Q: The target is an Acidovorax protein containing an antitoxin Xre/MbcA/ParS toxin-binding domain, and the binder is a nanobody.

Target sequence: MNRHSESPENVPTPSHANADTKLDTAVTERTLLQRDLFLRAAEVFGSEGPMWMAKPHDLLNGKSPKEHATNEAGCSKVRQILNSIEYGGVV

Starting nanobody: EVQLQASGGGLVQAGGSLRLSCAASRSTYIIIRTGWYRQAPGKQRELVASINLKGRLNYPDSVKGRFAISRDNAENTVYLQMNSLKPEDTAVYYCNTRTSQFRDFWGQGTQVTVSS

This is the structural model for those sequences.
Amino acid sequence: MNRHSESPENVPTPSHANADTKLDTAVTERTLLQRDLFLRAAEVFGSEGPMWMAKPHDLLNGKSPKEHATNEAGCSKVRQILNSIEYGGVV
Amino acid sequence: EVQLQASGGGLVQAGGSLRLSCAASRSTYIIIRTGWYRQAPGKQRELVASINLKGRLNYPDSVKGRFAISRDNAENTVYLQMNSLKPEDTAVYYCNTRTSQFRDFWGQGTQVTVSS
Repeated sequence: MNRHSESPENVPTPSHANADTKLDTAVTERTLLQRDLFLRAAEVFGSEGPMWMAKPHDLLNGKSPKEHATNEAGCSKVRQILNSIEYGGVV
Repeated sequence: EVQLQASGGGLVQAGGSLRLSCAASRSTYIIIRTGWYRQAPGKQRELVASINLKGRLNYPDSVKGRFAISRDNAENTVYLQMNSLKPEDTAVYYCNTRTSQFRDFWGQGTQVTVSS
């Protein structure tokens, strides 16, 4: 449960509205695109999923998976890496 | 960087057993796969067994049912139990790890010789 008053009614209206209005539109869109990838990374790595998403990766030219996954093509590449880790043989 | 220490090779008669060990140093990256490969004179290196971070096992048909890979996470060690050994299993055996950044590290080879 999120107690940060994200729902319109869980914190006095000004406080909850202020939290939502602080998000950059580009950051919000990237976060929504990345939500499925973070869930996928948790399936693969468990609690270490967020760490993997944040660390640089050679297949991503030194970007982290989070930095790389800014559009559908970037998310697709990160998903391919995760699938290779979970289901691939010795590569 | 992962450093690998392989041990357990030797000379054994056909039908015998050996257990290889591969101890890995600590790494800041998650190890996503550990495997054993072998290379006989005049042949290409081939996979013998692997285990991934989810515990998925992979064996070629030539060793399936005779070899078993297992992992001890507390010791950062992977084992290869080799049973019912045949002369054609004679080779230098190498362990390999792959990290979550898709980098590979190899151990020193250990000789396994199966006499008839």

How does the starting design sit?

A: Every structure and binding effect here comes from computation, not experiment. With each chain numbered sequentially, the binder's I30, I32 and L53 cover a hydrophobic patch formed by the target's V44, F45 and I85. In CDR2, N52 and K54 hydrogen-bond to the target's backbone. CDR3 rests F102 against the target's H57, L59, I81 and I85, and pairs R103 with its D58. Each trial mutates the template, meaning the best binder so far.

Q: Trial 1 changes N to F at position 52 and L to F at 53. N52 bonds to the backbone of the target's E86, and L53 lies against its V44, F45 and I85. Would binding differ from the template's?

A: Yes, it is predicted to be weaker. F52 only grazes the target's G88, and F53 keeps just F45. A phenylalanine side chain cannot hydrogen-bond like asparagine, and the ring at 53 may fit less well than leucine.

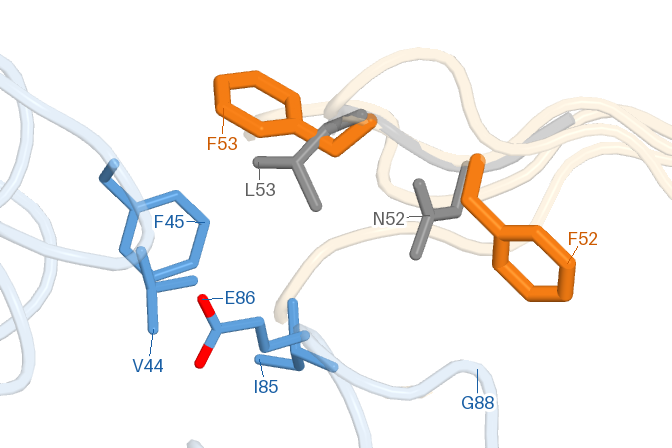
N to F at 52 and L to F at 53, with old side chains gray, new ones orange, and the target's V44, F45, I85, E86 and G88 blue. These views use one predicted model apiece and draw its polar contacts as dashes; the description keeps to bonds found in a majority of the models.

Q: Trial 2 changes S to P at 50, which has no steady contact, and R to H at 98, which brushes the target's V91. Could that cost some grip?

A: Yes, the predicted grip loosens. The variant has no reliable placement, so contacts cannot explain it, though proline may distort the strand entering CDR2.

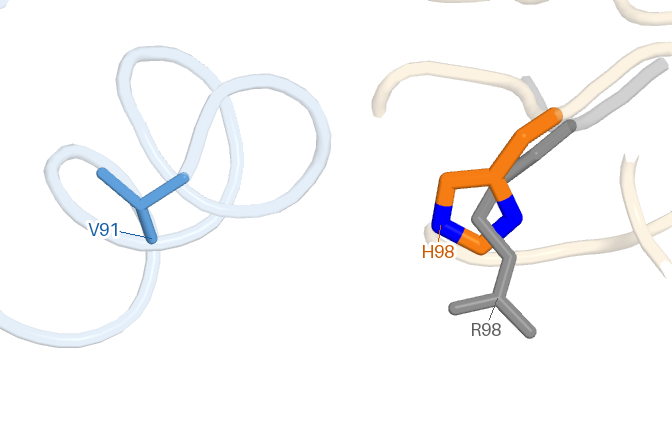
R to H at 98, beside the target's V91.

Q: Trial 3 changes I to T at 30, which touches the target's F45 and E48, and L to G at 53, on the hydrophobic patch. Does that leave binding intact?

A: No, predicted binding is severely impaired, and the binding geometry becomes uncertain. Both mutations remove nonpolar surface near the target's F45, a likely cause.

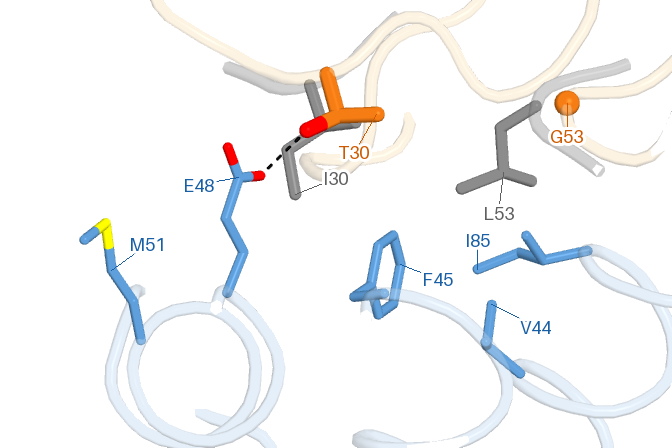
I to T at 30 and L to G at 53, with the target's V44, F45, E48 and I85.

Q: Trial 4 changes I to L at 30 and N to D at 52, the residues meeting the target's F45 and E48 and its E86 backbone, respectively. Does the binder become less sticky?

A: Yes, it is expected to be less sticky. L30 keeps both neighbors, but D52 loses the hydrogen bond, perhaps because aspartate lacks a donor and faces an acidic residue. Elsewhere, the binder's S100 loses a bond, while Y29, K54 and Q101 gain polar contacts that apparently fail to compensate.

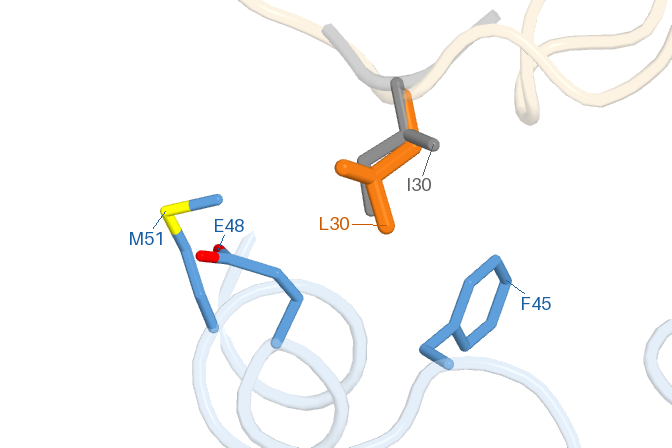
I to L at 30, beside the target's F45, E48 and M51.

Q: Trial 5 changes Y to F at 29, against the target's K55, and S to T at 100, which touches its F45 and bonds through the backbone to its W52 and H57. Does that do anything to binding?

A: Yes, it weakens predicted binding. With no trustworthy pose, the lost hydroxyl at 29 and the added methyl at 100 both remain suspects.

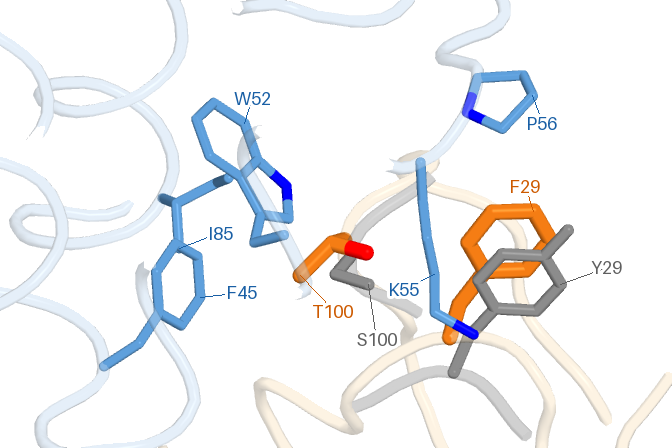
Y to F at 29 and S to T at 100, with the target's F45, W52 and K55.

Q: Trial 6 changes S to I at 50, without steady contact, and F to E at 102, against the target's H57, L59, I81 and I85. How would you describe the impact?

A: Negative, most likely, with the computed placement left unresolved. Putting a charge among mostly nonpolar side chains is a plausible cause.

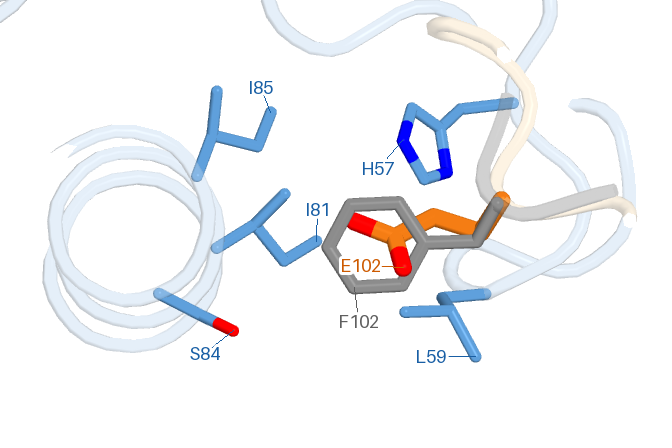
F to E at 102, among the target's H57, L59, I81 and I85.

Q: Trial 7 changes R to V at 33, which skims the target's V91, and R to I at 56, which rests on its Y87. Would the binder hold any differently?

A: No, the prediction is essentially the same. V33 settles against the target's G89 and V90, while I56 leaves Y87 and just grazes E86. The gain and loss may cancel.

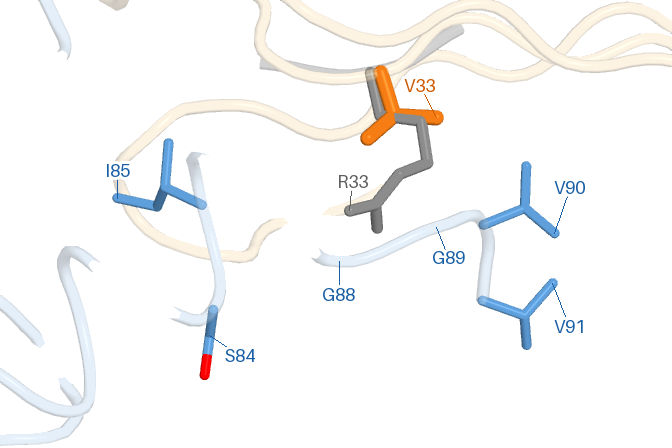
R to V at 33, near the target's G89, V90 and V91.

Q: Trial 8 changes I to T at 30, against the target's F45 and E48, and R to I at 98, lightly touching its V91. Could the grip suffer?

A: Yes, the modelled grip loosens greatly, and no dependable pose emerges. Sharing T30 with trial 3 suggests that this position needs its hydrophobic bulk, though neither trial isolates it.

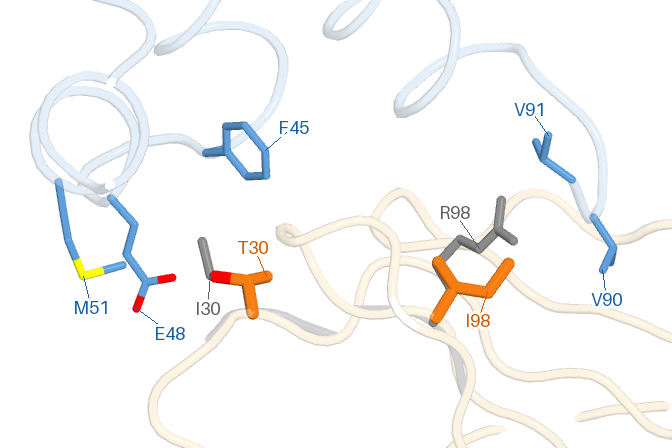
I to T at 30 and R to I at 98, laid onto the template's pose near the target's F45, E48 and V91.

Q: Trial 9 changes Y to A at 29, against the target's K55, and T to D at 34, which has no steady contact. Is binding left intact?

A: Yes, and predicted binding improves, so this becomes the template. Neither new residue touches the target steadily, so contacts leave the gain unexplained. An indirect effect on CDR1's shape is possible.

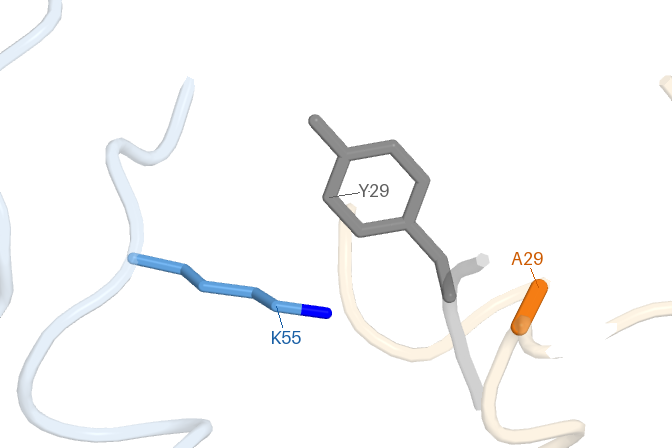
Y to A at 29, near the target's K55.

Q: Trial 10 changes K to S at 54 and Q to R at 101. K54 bonds to the backbone of the target's E43 and V44 and touches its E86, while Q101 now only brushes its W52, K55, P56 and H57. Is the binder less sticky?

A: Yes, far less in the prediction, and its position is unclear. Serine probably cannot match lysine's reach into that acidic region, and R101 may be repelled by the target's K55.

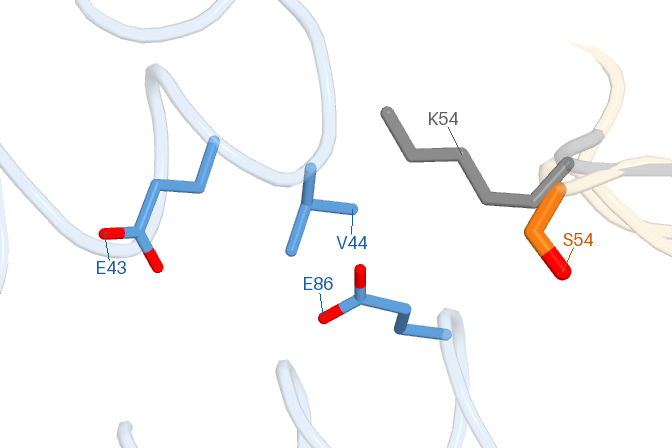
K to S at 54, laid onto the template's pose beside the target's E43, V44 and E86.

Q: Trial 11 changes L to W at 53, on the hydrophobic patch, and R to W at 56, on the target's Y87. Does binding respond at all?

A: Yes, it is predicted to weaken sharply. W53 touches the target's V44 and bonds to its I85 backbone but loses F45, and W56 makes only glancing contact. The binder's N52 and K54 lose their hydrogen bonds, suggesting that the bulky rings displace CDR2.

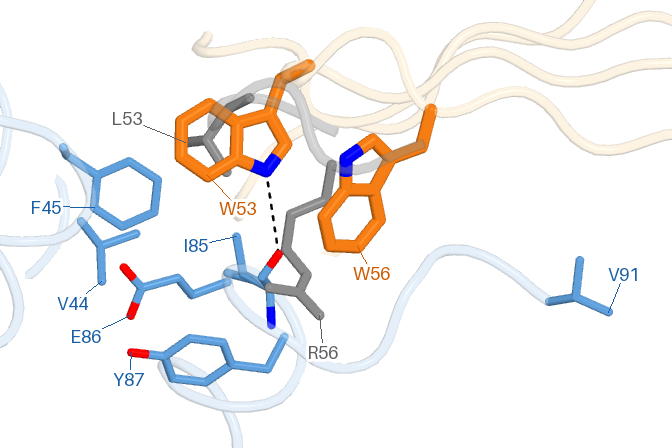
L to W at 53 and R to W at 56, with the target's V44, F45, I85 and Y87.

Q: Trial 12 changes N to Y at 58, which has no steady contact, and Q to N at 101, which skims the target's W52 and K55 through H57. What is the impact?

A: Positive, by the prediction, and both mutations enter the template. Y58 reaches the target's V90 and V91, and N101 hydrogen-bonds to its H57 and D58 backbone. The binder's I30 also gains the target's W52, although K54 and S100 each lose a bond. Either the new nonpolar contact or the firmer CDR3 could be responsible.

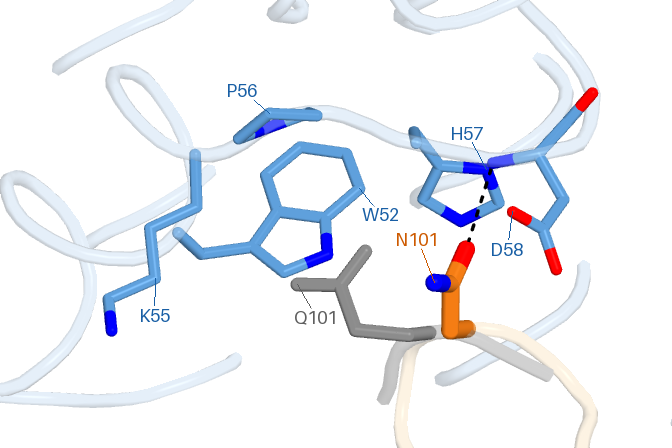
Q to N at 101, beside the target's P56, H57 and D58.

Q: Trial 13 changes I to N at 30, now touching the target's F45, E48, M51 and W52, and R to M at 33, now bonded to its G89 backbone. Would binding differ?

A: Yes, it is expected to be much weaker. Neither new residue keeps steady contact, and the binder's N101 loses its bonds, despite some gains at I32, N52 and K54. Since V33 is tolerated in trial 7, the polar residue at 30 is the likelier cause.

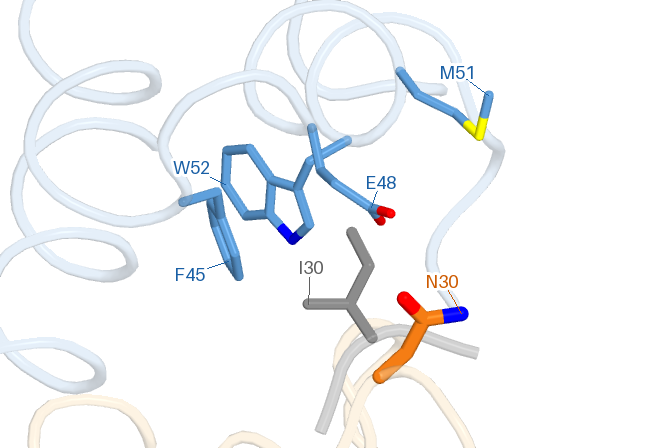
I to N at 30, near the target's F45, E48, M51 and W52.

Q: Trial 14 changes S to D at 100 and N back to Q at 101. S100 touches the target's F45 and bonds through its own backbone to H57, and N101 bonds to the target's H57 and D58. Could this cost grip?

A: No, the predicted grip tightens, making this the template. D100 keeps the backbone bond, hydrogen-bonds to the target's W52 and forms a salt bridge with its K55. Q101 bonds to the target's backbone at P56 and D58. A carboxylate suits both an indole NH and a lysine, which may explain the gain, though the two mutations are not separated.

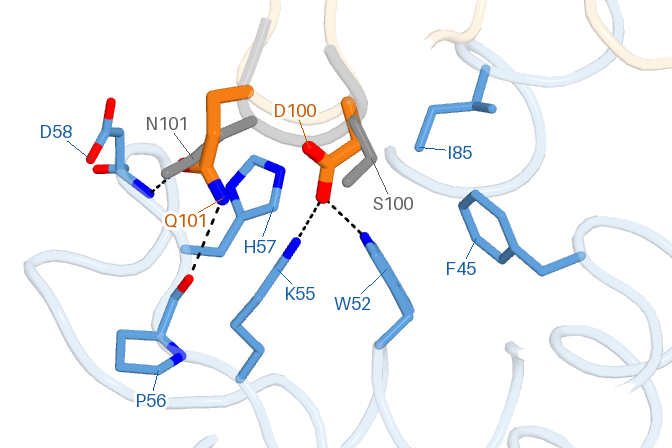
S to D at 100 and N to Q at 101, with the target's W52, K55, P56, H57 and D58.

Q: Trial 15 changes D to K at 100, the partner of the target's W52 and K55, and F to R at 102, against its H57, L59, S84 and I85. Does binding stay intact?

A: No, computed binding drops steeply, with no convincing pose. K100 would face a like charge and R102 a largely nonpolar surface, so both could contribute.

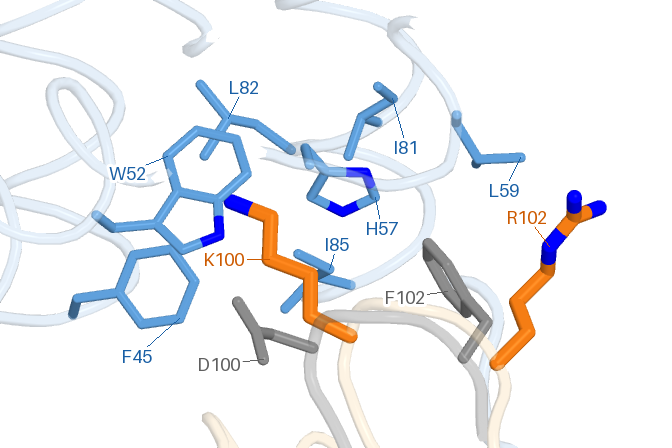
D to K at 100 and F to R at 102, laid onto the template's pose near the target's W52, H57, L59 and I85.

Q: Trial 16 changes K to H at 54, which meets the target's E43 backbone and E86, and D to Y at 100, paired with its K55 and W52. Does stickiness fall?

A: Yes, it is predicted to fall greatly. H54 bonds to the target's V44 backbone and E86, and Y100 touches its F45, W52, K55 and H57. But a hydrogen bond replaces the K55 salt bridge, and the binder's L53 slips off the target's I85. Broader contact may not make up for lost charge pairing.

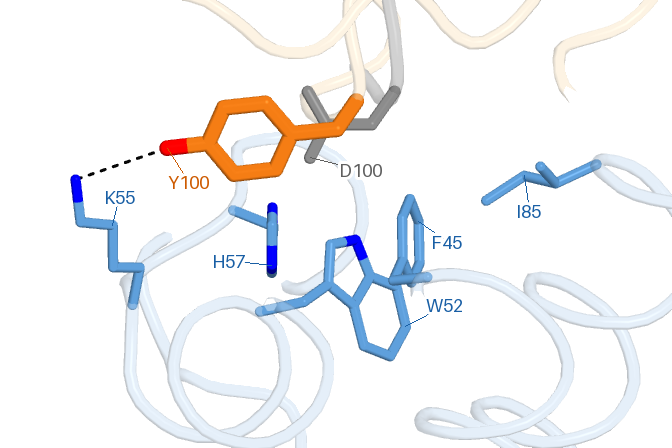
D to Y at 100, among the target's F45, W52, K55 and H57.

Q: Trial 17 changes S to N at 50, which grazes the target's V90, and D to W at 100, bonded to its W52, K55 and H57. Does that do anything?

A: Yes, it weakens modelled binding. N50 remains marginal, while W100 spreads across the target's F45, E48, M51, W52 and K55. The salt bridge disappears, as does the bond from the binder's Q101 to the target's D58, and these losses probably outweigh the extra packing.

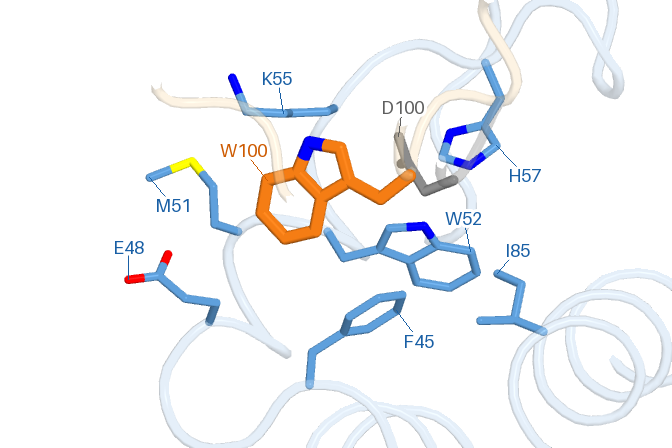
D to W at 100, against the target's F45, E48, M51, W52 and K55.

Q: Trial 18 changes L to I at 53, on the target's V44, F45 and I85, and D to Y at 100, salt-bridged to its K55. How would you describe the effect?

A: Strongly negative, most likely. I53 retains only the target's F45. Y100 touches its W52, K55 and H57 and bonds to its P56 backbone, but the binder's Q101 and F102 each lose a contact. Leucine's branching may matter, along with the missing negative charge.

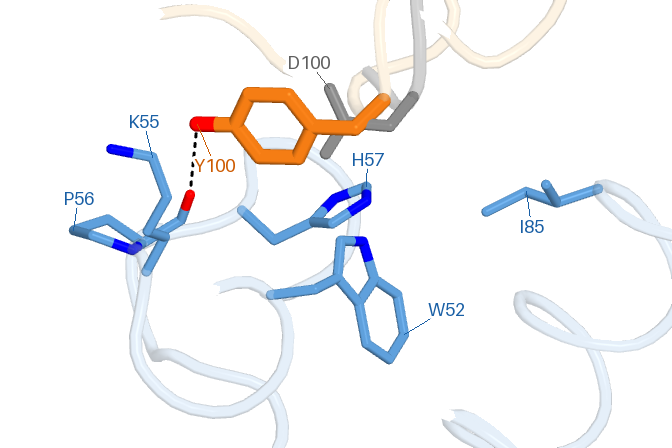
D to Y at 100, beside the target's W52, K55, P56 and H57.

Q: Trial 19 changes R to Q at 33 and K to R at 54, which bond to the target's backbone at G89 and E43, respectively. Would binding be any different?

A: No, it is predicted to be about the same, so the template stays. R54 keeps its bond and adds a salt bridge to the target's E86. Q33 barely reaches G89, and the binder's I30 and Y58 each lose a contact, possibly offsetting that gain.

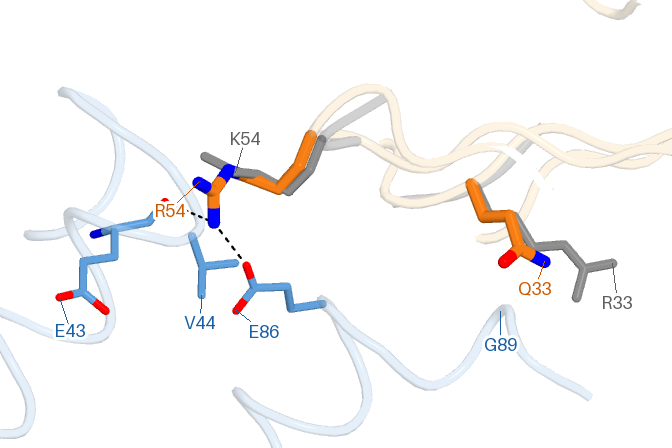
R to Q at 33 and K to R at 54, with the target's E43, V44, E86 and G89.

Q: Which design is best overall?

A: The one from trial 14, predicted to bind far better than the start, with a confidently modelled interface. It carries Y to A at 29, T to D at 34, N to Y at 58 and S to D at 100.

Final sequence: EVQLQASGGGLVQAGGSLRLSCAASRSTAIIIRDGWYRQAPGKQRELVASINLKGRLYYPDSVKGRFAISRDNAENTVYLQMNSLKPEDTAVYYCNTRTDQFRDFWGQGTQVTVSS

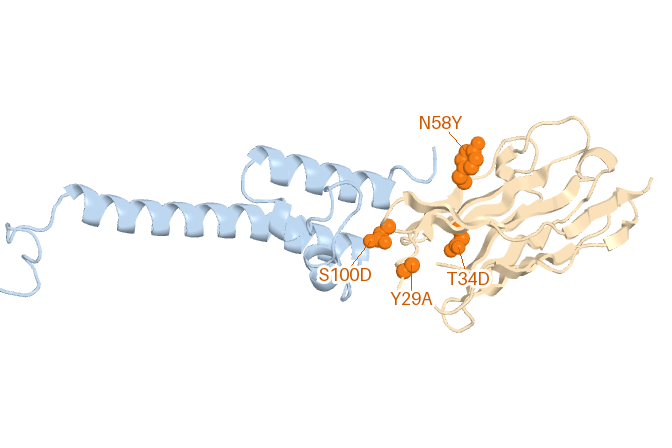
The final complex, with the target pale blue, the binder pale orange, and side chains that differ from the start as orange spheres.

Q: What does this target want from a binder?

A: The mutations all come in pairs, so single-position lessons are inferences. The predictions favor a closely fitted hydrophobic core, with the binder's I30, I32, L53 and F102 covering the target's V44, F45, W52, L59 and I85. Around it, they favor aspartate at 100 for the target's K55 and W52, an amide at 101, and R103 paired with its D58. In CDR2, they favor asparagine at 52 and a long, positive side chain at 54 near the target's E43 and E86, with tyrosine at 58 reaching its V90. Positions 33 and 56 appear more forgiving.

The predictions disfavor polar residues at 30, charges at 102, departures from leucine at 53, and aromatic or positive residues at 100, even when a larger side chain touches more of the target.